A glutamate near the C-terminus of the target, a bacterial response regulator, lay between two arginines of a nanobody designed against it. The site around it consisted of a helical stretch and a neighbouring loop bearing a histidine. All structures and outcomes described here were computed, and none was measured.

Target sequence: MKSVVLLIGRLPNVIGDVARQLDHLPIEWLGAHDTDEVRKQLDAEPRIACAMLGAGLDDTIRGEMVGIIAARRPDICIHLKDRASGPEGLVPFVERVVQHEILERLENS

Starting nanobody: QLQLVESGGGLVQAGGSMRLSCAASRNIVAMSVGWHRQAPGKQRELVAKIYFTRIDYADSVKGRFTISRDNTKNTVYLQMNSLKVEDTAVYYCAARRFLSDEEYWGQGTQVTVSS

Predicted structure:
């Protein structure tokens, strides 16, 4: 059964592009773009194992989203994308996180 | 840490088939694993690579070679069909994590294709 990852970002096409570039991984990708969508996804999908917030979201919104996620799902990892690596760093960031948090753990099962 | 052991090489007639195996000392499901080869007097070249569902082949072997993996045995295979004399080389198994500079290599297995 595939792990589910919630990608959170301001722009829908950016999240979709990340998911397409990483479609070779055994990951089911979900997206959310605002706090209402984050709540909806968390309530609808108990298999979410990790959430990642893009750098395009302003700090206030990112903080609010972290609070929502932690309150509803204190059991999952939450990662915030660095701003320093810019837009080109997004796919490497996402893949590095899922490699560490999900994929490498498959080697221990 | 990680050891890779190739097997299955040897002598084969042109047009024949051979299967190489790369046995890993631990579970490598999350690593990129590839076969490389080096013919006498030539540079080492990538032959095939597998990383989850992503598979890449060198143009010279497409349609003739198939890479696969059995994660329950920590083993990656290279099925080589329609072998040609120019496929003669030492074949090496290599593994690495995505975006890592650290690579692990086997000691190689000789494949010799005779006419």
């Amino acid at each position: 059964m595939k792990s589910v990852v919630l990608l959170i970002g301001r722009l829908p096409n950016v999240i979709g592009d990340v998911a397409r570039q990483l479609d070779h991984l055994p990951i089911e990708w979900l997206g959310a773009h605002d706090t209402d969508e984050v709540r909806k996804q968390l309530d609808a999908e108990p298999r979410i194992a990790c959430a990642m917030l893009g750098a395009g979201l302003d700090d206030t919104i990112r903080g609010e989203m972290v609070g929502i996620i932690a309150a509803r799902r204190p059991d999952i990892c939450i990662h915030l994308k660095d701003r320093a690596s810019g837009p080109e760093g997004l796919v490497p960031f996402v893949e590095r996180v899922v490699q560490h948090e999900i994929l490498e753990r498959l080697e221990n099962s | 840490q990680l050891q890779l052991v190739e097997s299955g090489g040897g002598l084969v007639q042109a047009g024949g088939s051979m299967r190489l195996s790369c046995a890993a000392s631990r579970n490598i499901v999350a690593m990129s694993v590839g076969w490389h080869r080096q013919a006498p007097g030539k540079q080492r070249e990538l032959v095939a690579k597998i990383y989850f569902t992503r598979i890449d082949y060198a143009d010279s072997v497409k349609g003739r070679f198939t890479i696969s993996r059995d994660n329950t045995k920590n083993t990656v295979y290279l099925q080589m069909n329609s072998l040609k004399v120019e496929d003669t080389a030492v074949y090496y198994c290599a593994a690495r994590r995505f975006l890592s500079d650290e690579e692990y290599w086997g000691q190689g297995t000789q494949v010799t294709v005779s006419s």

Residues are numbered sequentially along each chain, not by an antibody scheme. The glutamate was the target's Glu107, and the arginines were the binder's Arg26 in CDR1 and Arg97 in CDR3. Each step was made on the best design so far and compared with it.

The first step, Tyr51→His in CDR2, was far inferior by the score. The tyrosine had spanned the site, resting against the target's loop residues His24 and Leu25 while hydrogen-bonding to Glu95 and Gln99 on the helix. The variant could not be placed reliably, perhaps because histidine is too short to bridge that gap.

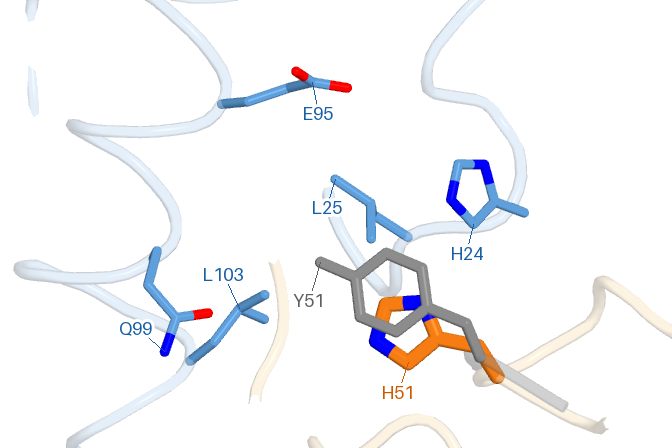
Tyr51→His, with the old side chain in gray, the new one in orange, and target residues including His24, Leu25, Glu95 and Gln99 in blue. Each close-up shows one of several predicted models, with close polar atoms joined by dashes; the text goes by what most predictions agree on, which may be fewer bonds.

Ala30→Gln in CDR1 also proved far inferior. The alanine had sat against the target's Leu103 and Glu107, with its backbone hydrogen-bonded to Gln99 and Glu107. No dependable complex emerged with glutamine, suggesting that so close an approach left little room for a long side chain.

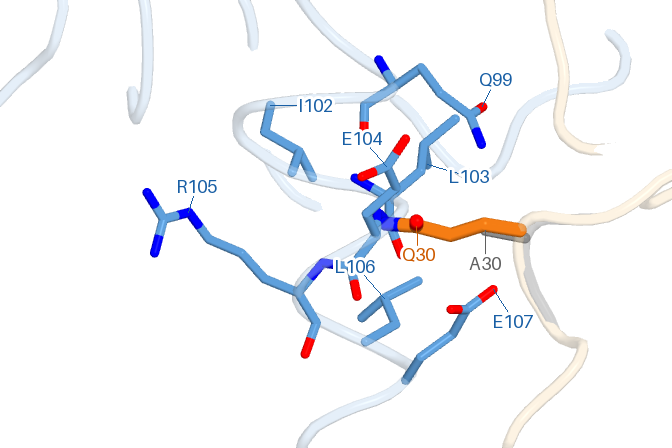
Ala30→Gln, overlaid on the earlier pose beside target Gln99, Leu103 and Glu107.

With Arg97→Tyr in CDR3, the design was much inferior. Arginine had formed salt bridges to the target's Glu104 and Glu107. A neutral phenol cannot balance those carboxylates, which may be why the binding mode became uncertain.

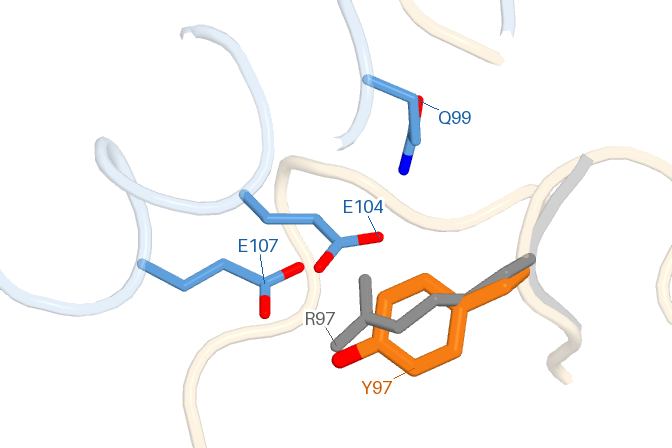
Arg97→Tyr, superimposed on the earlier pose with target Gln99, Glu104 and Glu107.

Leu99→Thr, also in CDR3, was superior by the score and was carried forward. Leucine had leaned on the target's Pro92, whereas threonine lay against Arg96 and Gln99. A small, partly polar side chain plausibly suited these polar helix residues.

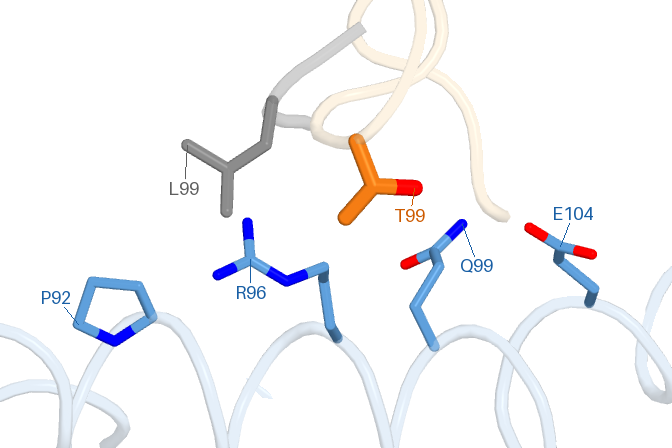
Leu99→Thr among target Pro92, Arg96 and Gln99.

Asn27→Phe in CDR1 gave a far inferior design. In the best design so far, the asparagine touched the target's Glu107 and hydrogen-bonded to the backbone of Leu106. A phenyl ring cannot supply that bond, and the variant had no well-defined placement.

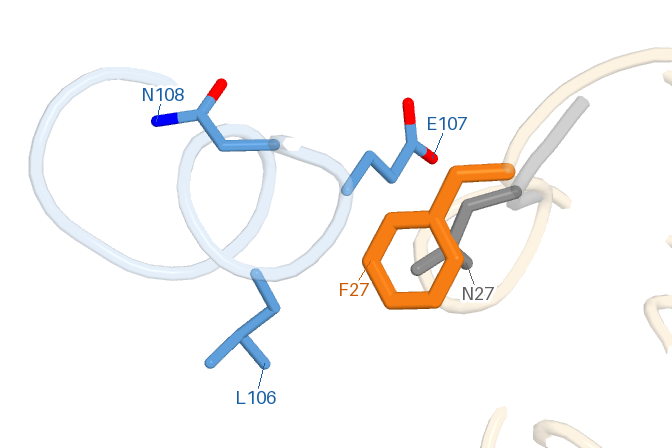
Asn27→Phe, set on the earlier pose near target Leu106, Glu107 and Asn108.

Asn27→Tyr was likewise far inferior, with no trustworthy model of the complex. Tyrosine can donate a hydrogen bond, but its hydroxyl probably lay too far out to replace the short amide at the backbone of target Leu106.

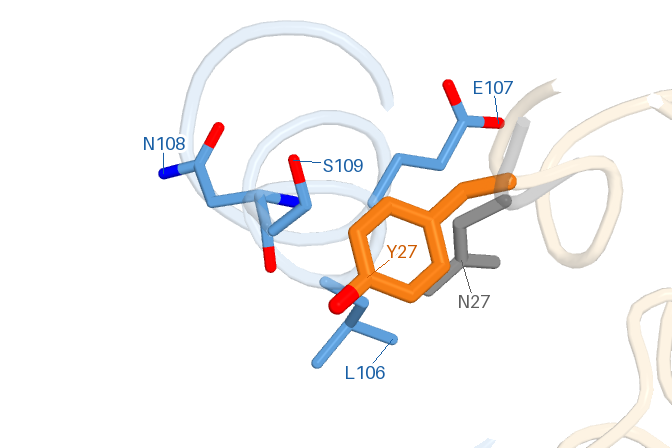
Asn27→Tyr, overlaid on the earlier pose along target Leu106 to Ser109.

The pair Arg26→Asn + Asn27→Tyr was much inferior by the score. It removed a salt bridge to target Glu107 along with the amide that bonded to Leu106, and no clear pose resulted. Since the tyrosine alone had already been very costly, the effect of losing Arg26 could not be judged.

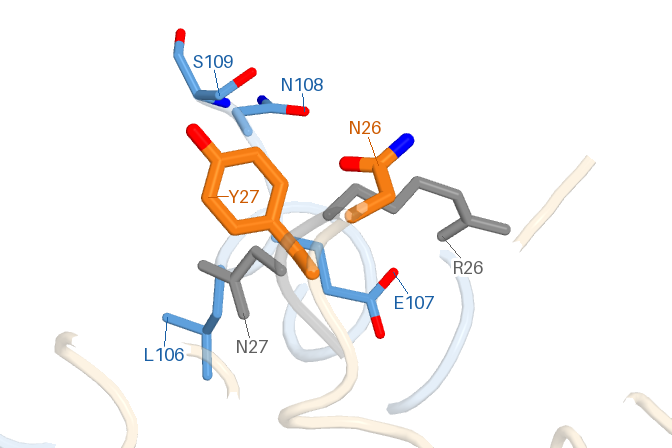
Arg26→Asn + Asn27→Tyr, placed on the earlier pose near target Leu106, Glu107 and Asn108.

Ala30→Thr was inferior, though less drastically than glutamine had been. Threonine kept the backbone bond to target Gln99 and the contacts with Leu103 and Glu107, and a side-chain hydrogen bond to Glu107 replaced the backbone one. However, the binder's Arg26 lost its salt bridge, and neither position 30 nor Arg97 still packed against target Glu104. Even modest extra bulk seemed to disturb the neighbours.

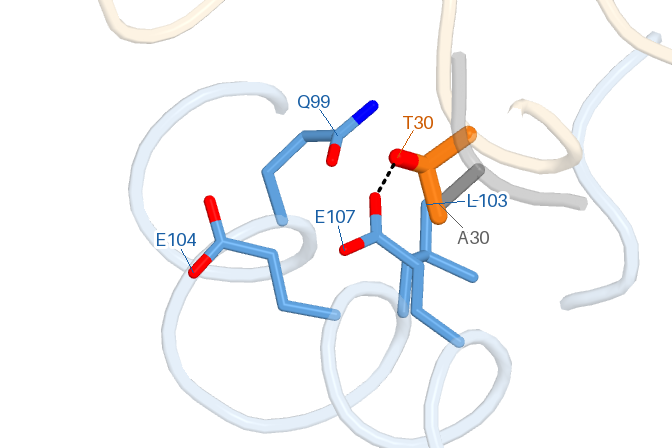
Ala30→Thr with target Gln99, Leu103, Glu104 and Glu107.

Met31→Leu + Phe98→Leu, in CDR1 and CDR3, was superior and became the best design so far. Position 31 only grazed target Glu107 before and after, while Leu98 made less contact with target Glu95 than phenylalanine had. The binder's Ala30 also lost its backbone bond to Glu107. These contacts did not explain the gain, and neither change could be credited alone.

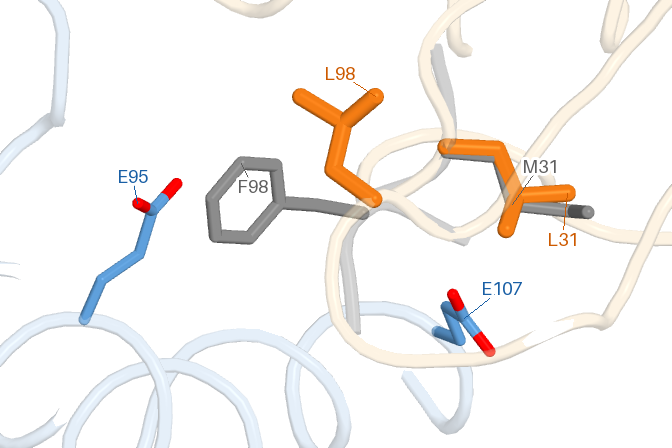
Met31→Leu + Phe98→Leu with target Glu95 and Glu107.

By the score, Arg54→Phe in CDR2 was far inferior. Arginine had lain against the target's His24, hydrogen-bonding to it and to the backbone of Gln21. Phenylalanine could offer a surface for packing but neither bond, and the complex was left poorly defined.

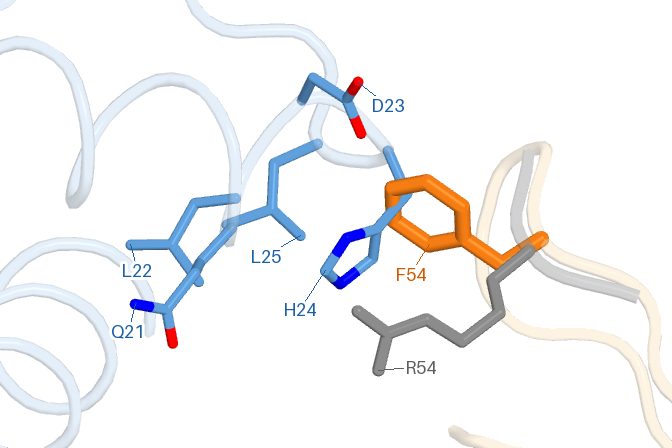
Arg54→Phe, superimposed on the earlier pose beside target Gln21 and His24.

Ala30→Asp produced a far inferior variant with no reliable pose. Where a methyl group had met the target's Leu103 and Glu107, a carboxylate would presumably be both crowded and repelled by the nearby glutamates.

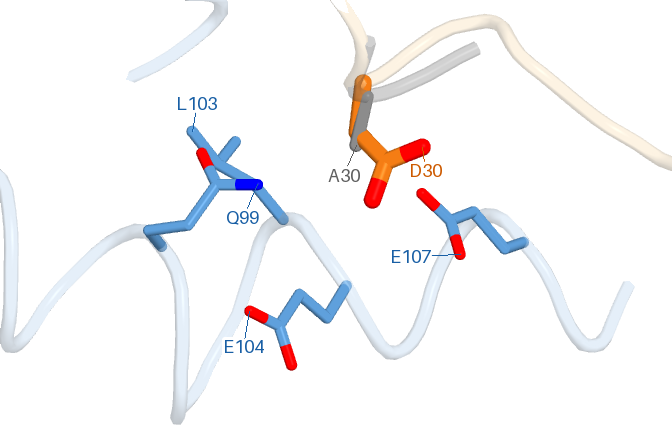
Ala30→Asp, overlaid on the earlier pose near target Leu103, Glu104 and Glu107.

Tyr51→Asn was much inferior as well. The tyrosine still covered target His24 and Leu25 and bonded to Gln99, and without it the binder's placement was uncertain. Like histidine, asparagine can form hydrogen bonds, so the missing properties were probably reach and a broad ring.

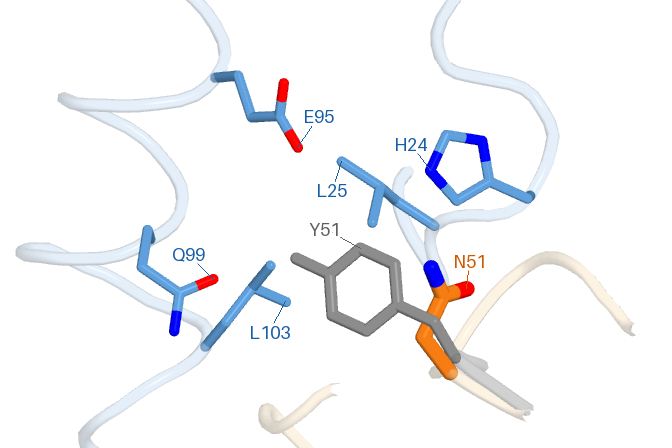
Tyr51→Asn, set on the earlier pose among target His24, Leu25 and Gln99.

Arg54→Trp left the design far inferior by the score, again without a dependable complex. The indole apparently could not stand in for arginine at target Gln21 and His24. Taken with the phenylalanine result, this suggested that the loop preferred a flexible, positively charged group to a rigid aromatic one.

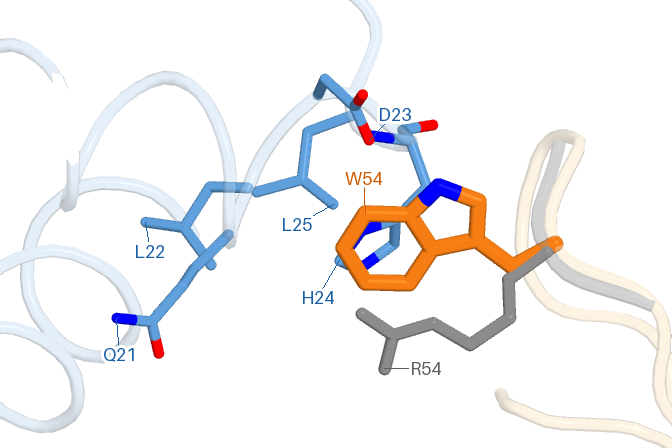
Arg54→Trp, placed on the earlier pose along target Gln21 to Leu25.

Leu98→Asp was far inferior. Leucine had brushed the target's Glu95, but the variant was modelled in a different pose, with aspartate just reaching target Lys40 and Gln41. Repulsion from Glu95 may have disfavored the original arrangement.

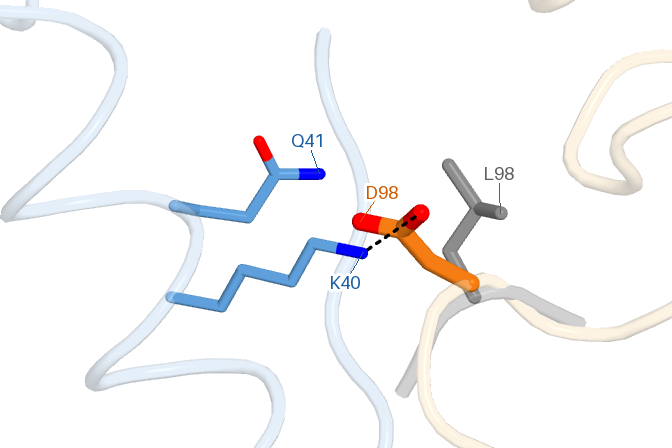
Leu98→Asp near target Lys40 and Gln41, with the old binder overlaid on the new pose.

Leu98→Ile was superior by the score and was kept. Isoleucine packed against target Glu95, which leucine had only skimmed. As the two are isomers, the advantage probably came from shape, with branching nearer the backbone fitting the glutamate's aliphatic stem.

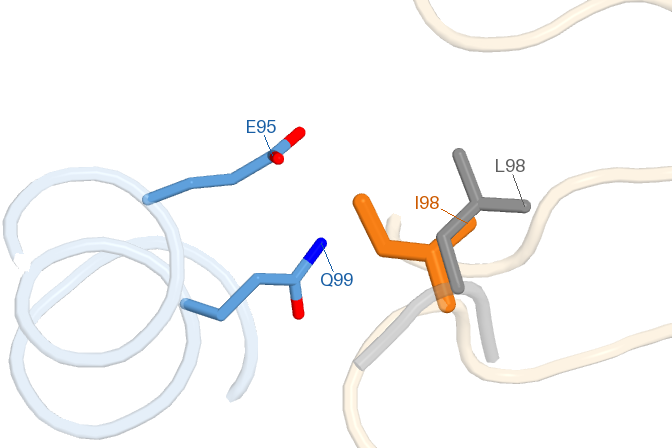
Leu98→Ile beside target Glu95 and Gln99.

Val29→Tyr + Ala30→Tyr in CDR1 turned out far inferior. Tyr29 kept valine's contact with target Leu106, and Tyr30 met Leu103 and Glu104 and made a backbone bond to Gln99, but both lost touch with Glu107. Although the binder's Tyr51 regained a hydrogen bond to Glu95, its Asn27 lost the bond to Leu106 and its Arg97 the salt bridge to Glu107. The rings appeared to pry the binder from this end of the helix, though their separate effects were unknown.

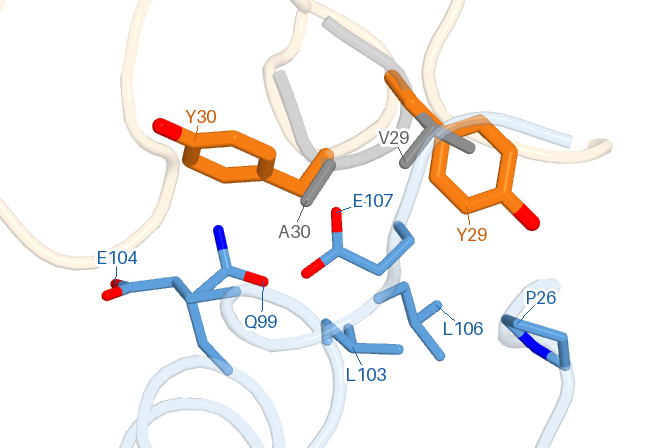
Val29→Tyr + Ala30→Tyr with target Gln99, Leu103, Glu104, Leu106 and Glu107.

The best design overall carried Met31→Leu + Phe98→Ile + Leu99→Thr. It was far superior to the start by the score, and its interface was predicted with confidence.

Final nanobody: QLQLVESGGGLVQAGGSMRLSCAASRNIVALSVGWHRQAPGKQRELVAKIYFTRIDYADSVKGRFTISRDNTKNTVYLQMNSLKVEDTAVYYCAARRITSDEEYWGQGTQVTVSS

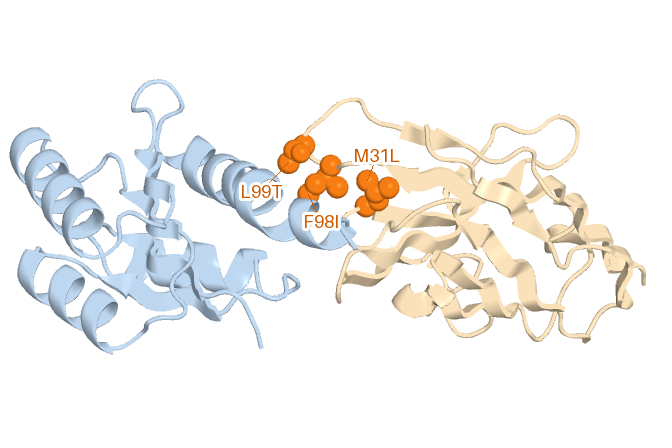
The final complex, with the target in pale blue, the binder in pale orange and the side chains that differ from the start as orange spheres.

The predictions favored a binder that held both the target's helix and its loop. At the acidic end of the helix, this meant binder arginines at 26 and 97 facing Glu107, with Arg97 also reaching Glu104. Beside them, a short amide at 27 bonded to the backbone of target Leu106, and compact Val29 and Ala30 fitted against Leu106 and Leu103. At the loop, the favored binder had Tyr51 reaching from target His24 and Leu25 to Gln99, and a flexible Arg54 against His24. Two binder residues that were never varied completed this patch: Phe52 covered nonpolar target side chains, and Thr53 bonded to the backbone of His24. In CDR3, the predictions preferred β-branched residues, isoleucine at 98 against target Glu95 and threonine at 99 against Arg96 and Gln99. They disfavored aromatic rings at binder positions 27, 54 and 97, shorter polar residues at 51, carboxylates at 30 and 98, and every enlargement of Ala30 that was tried.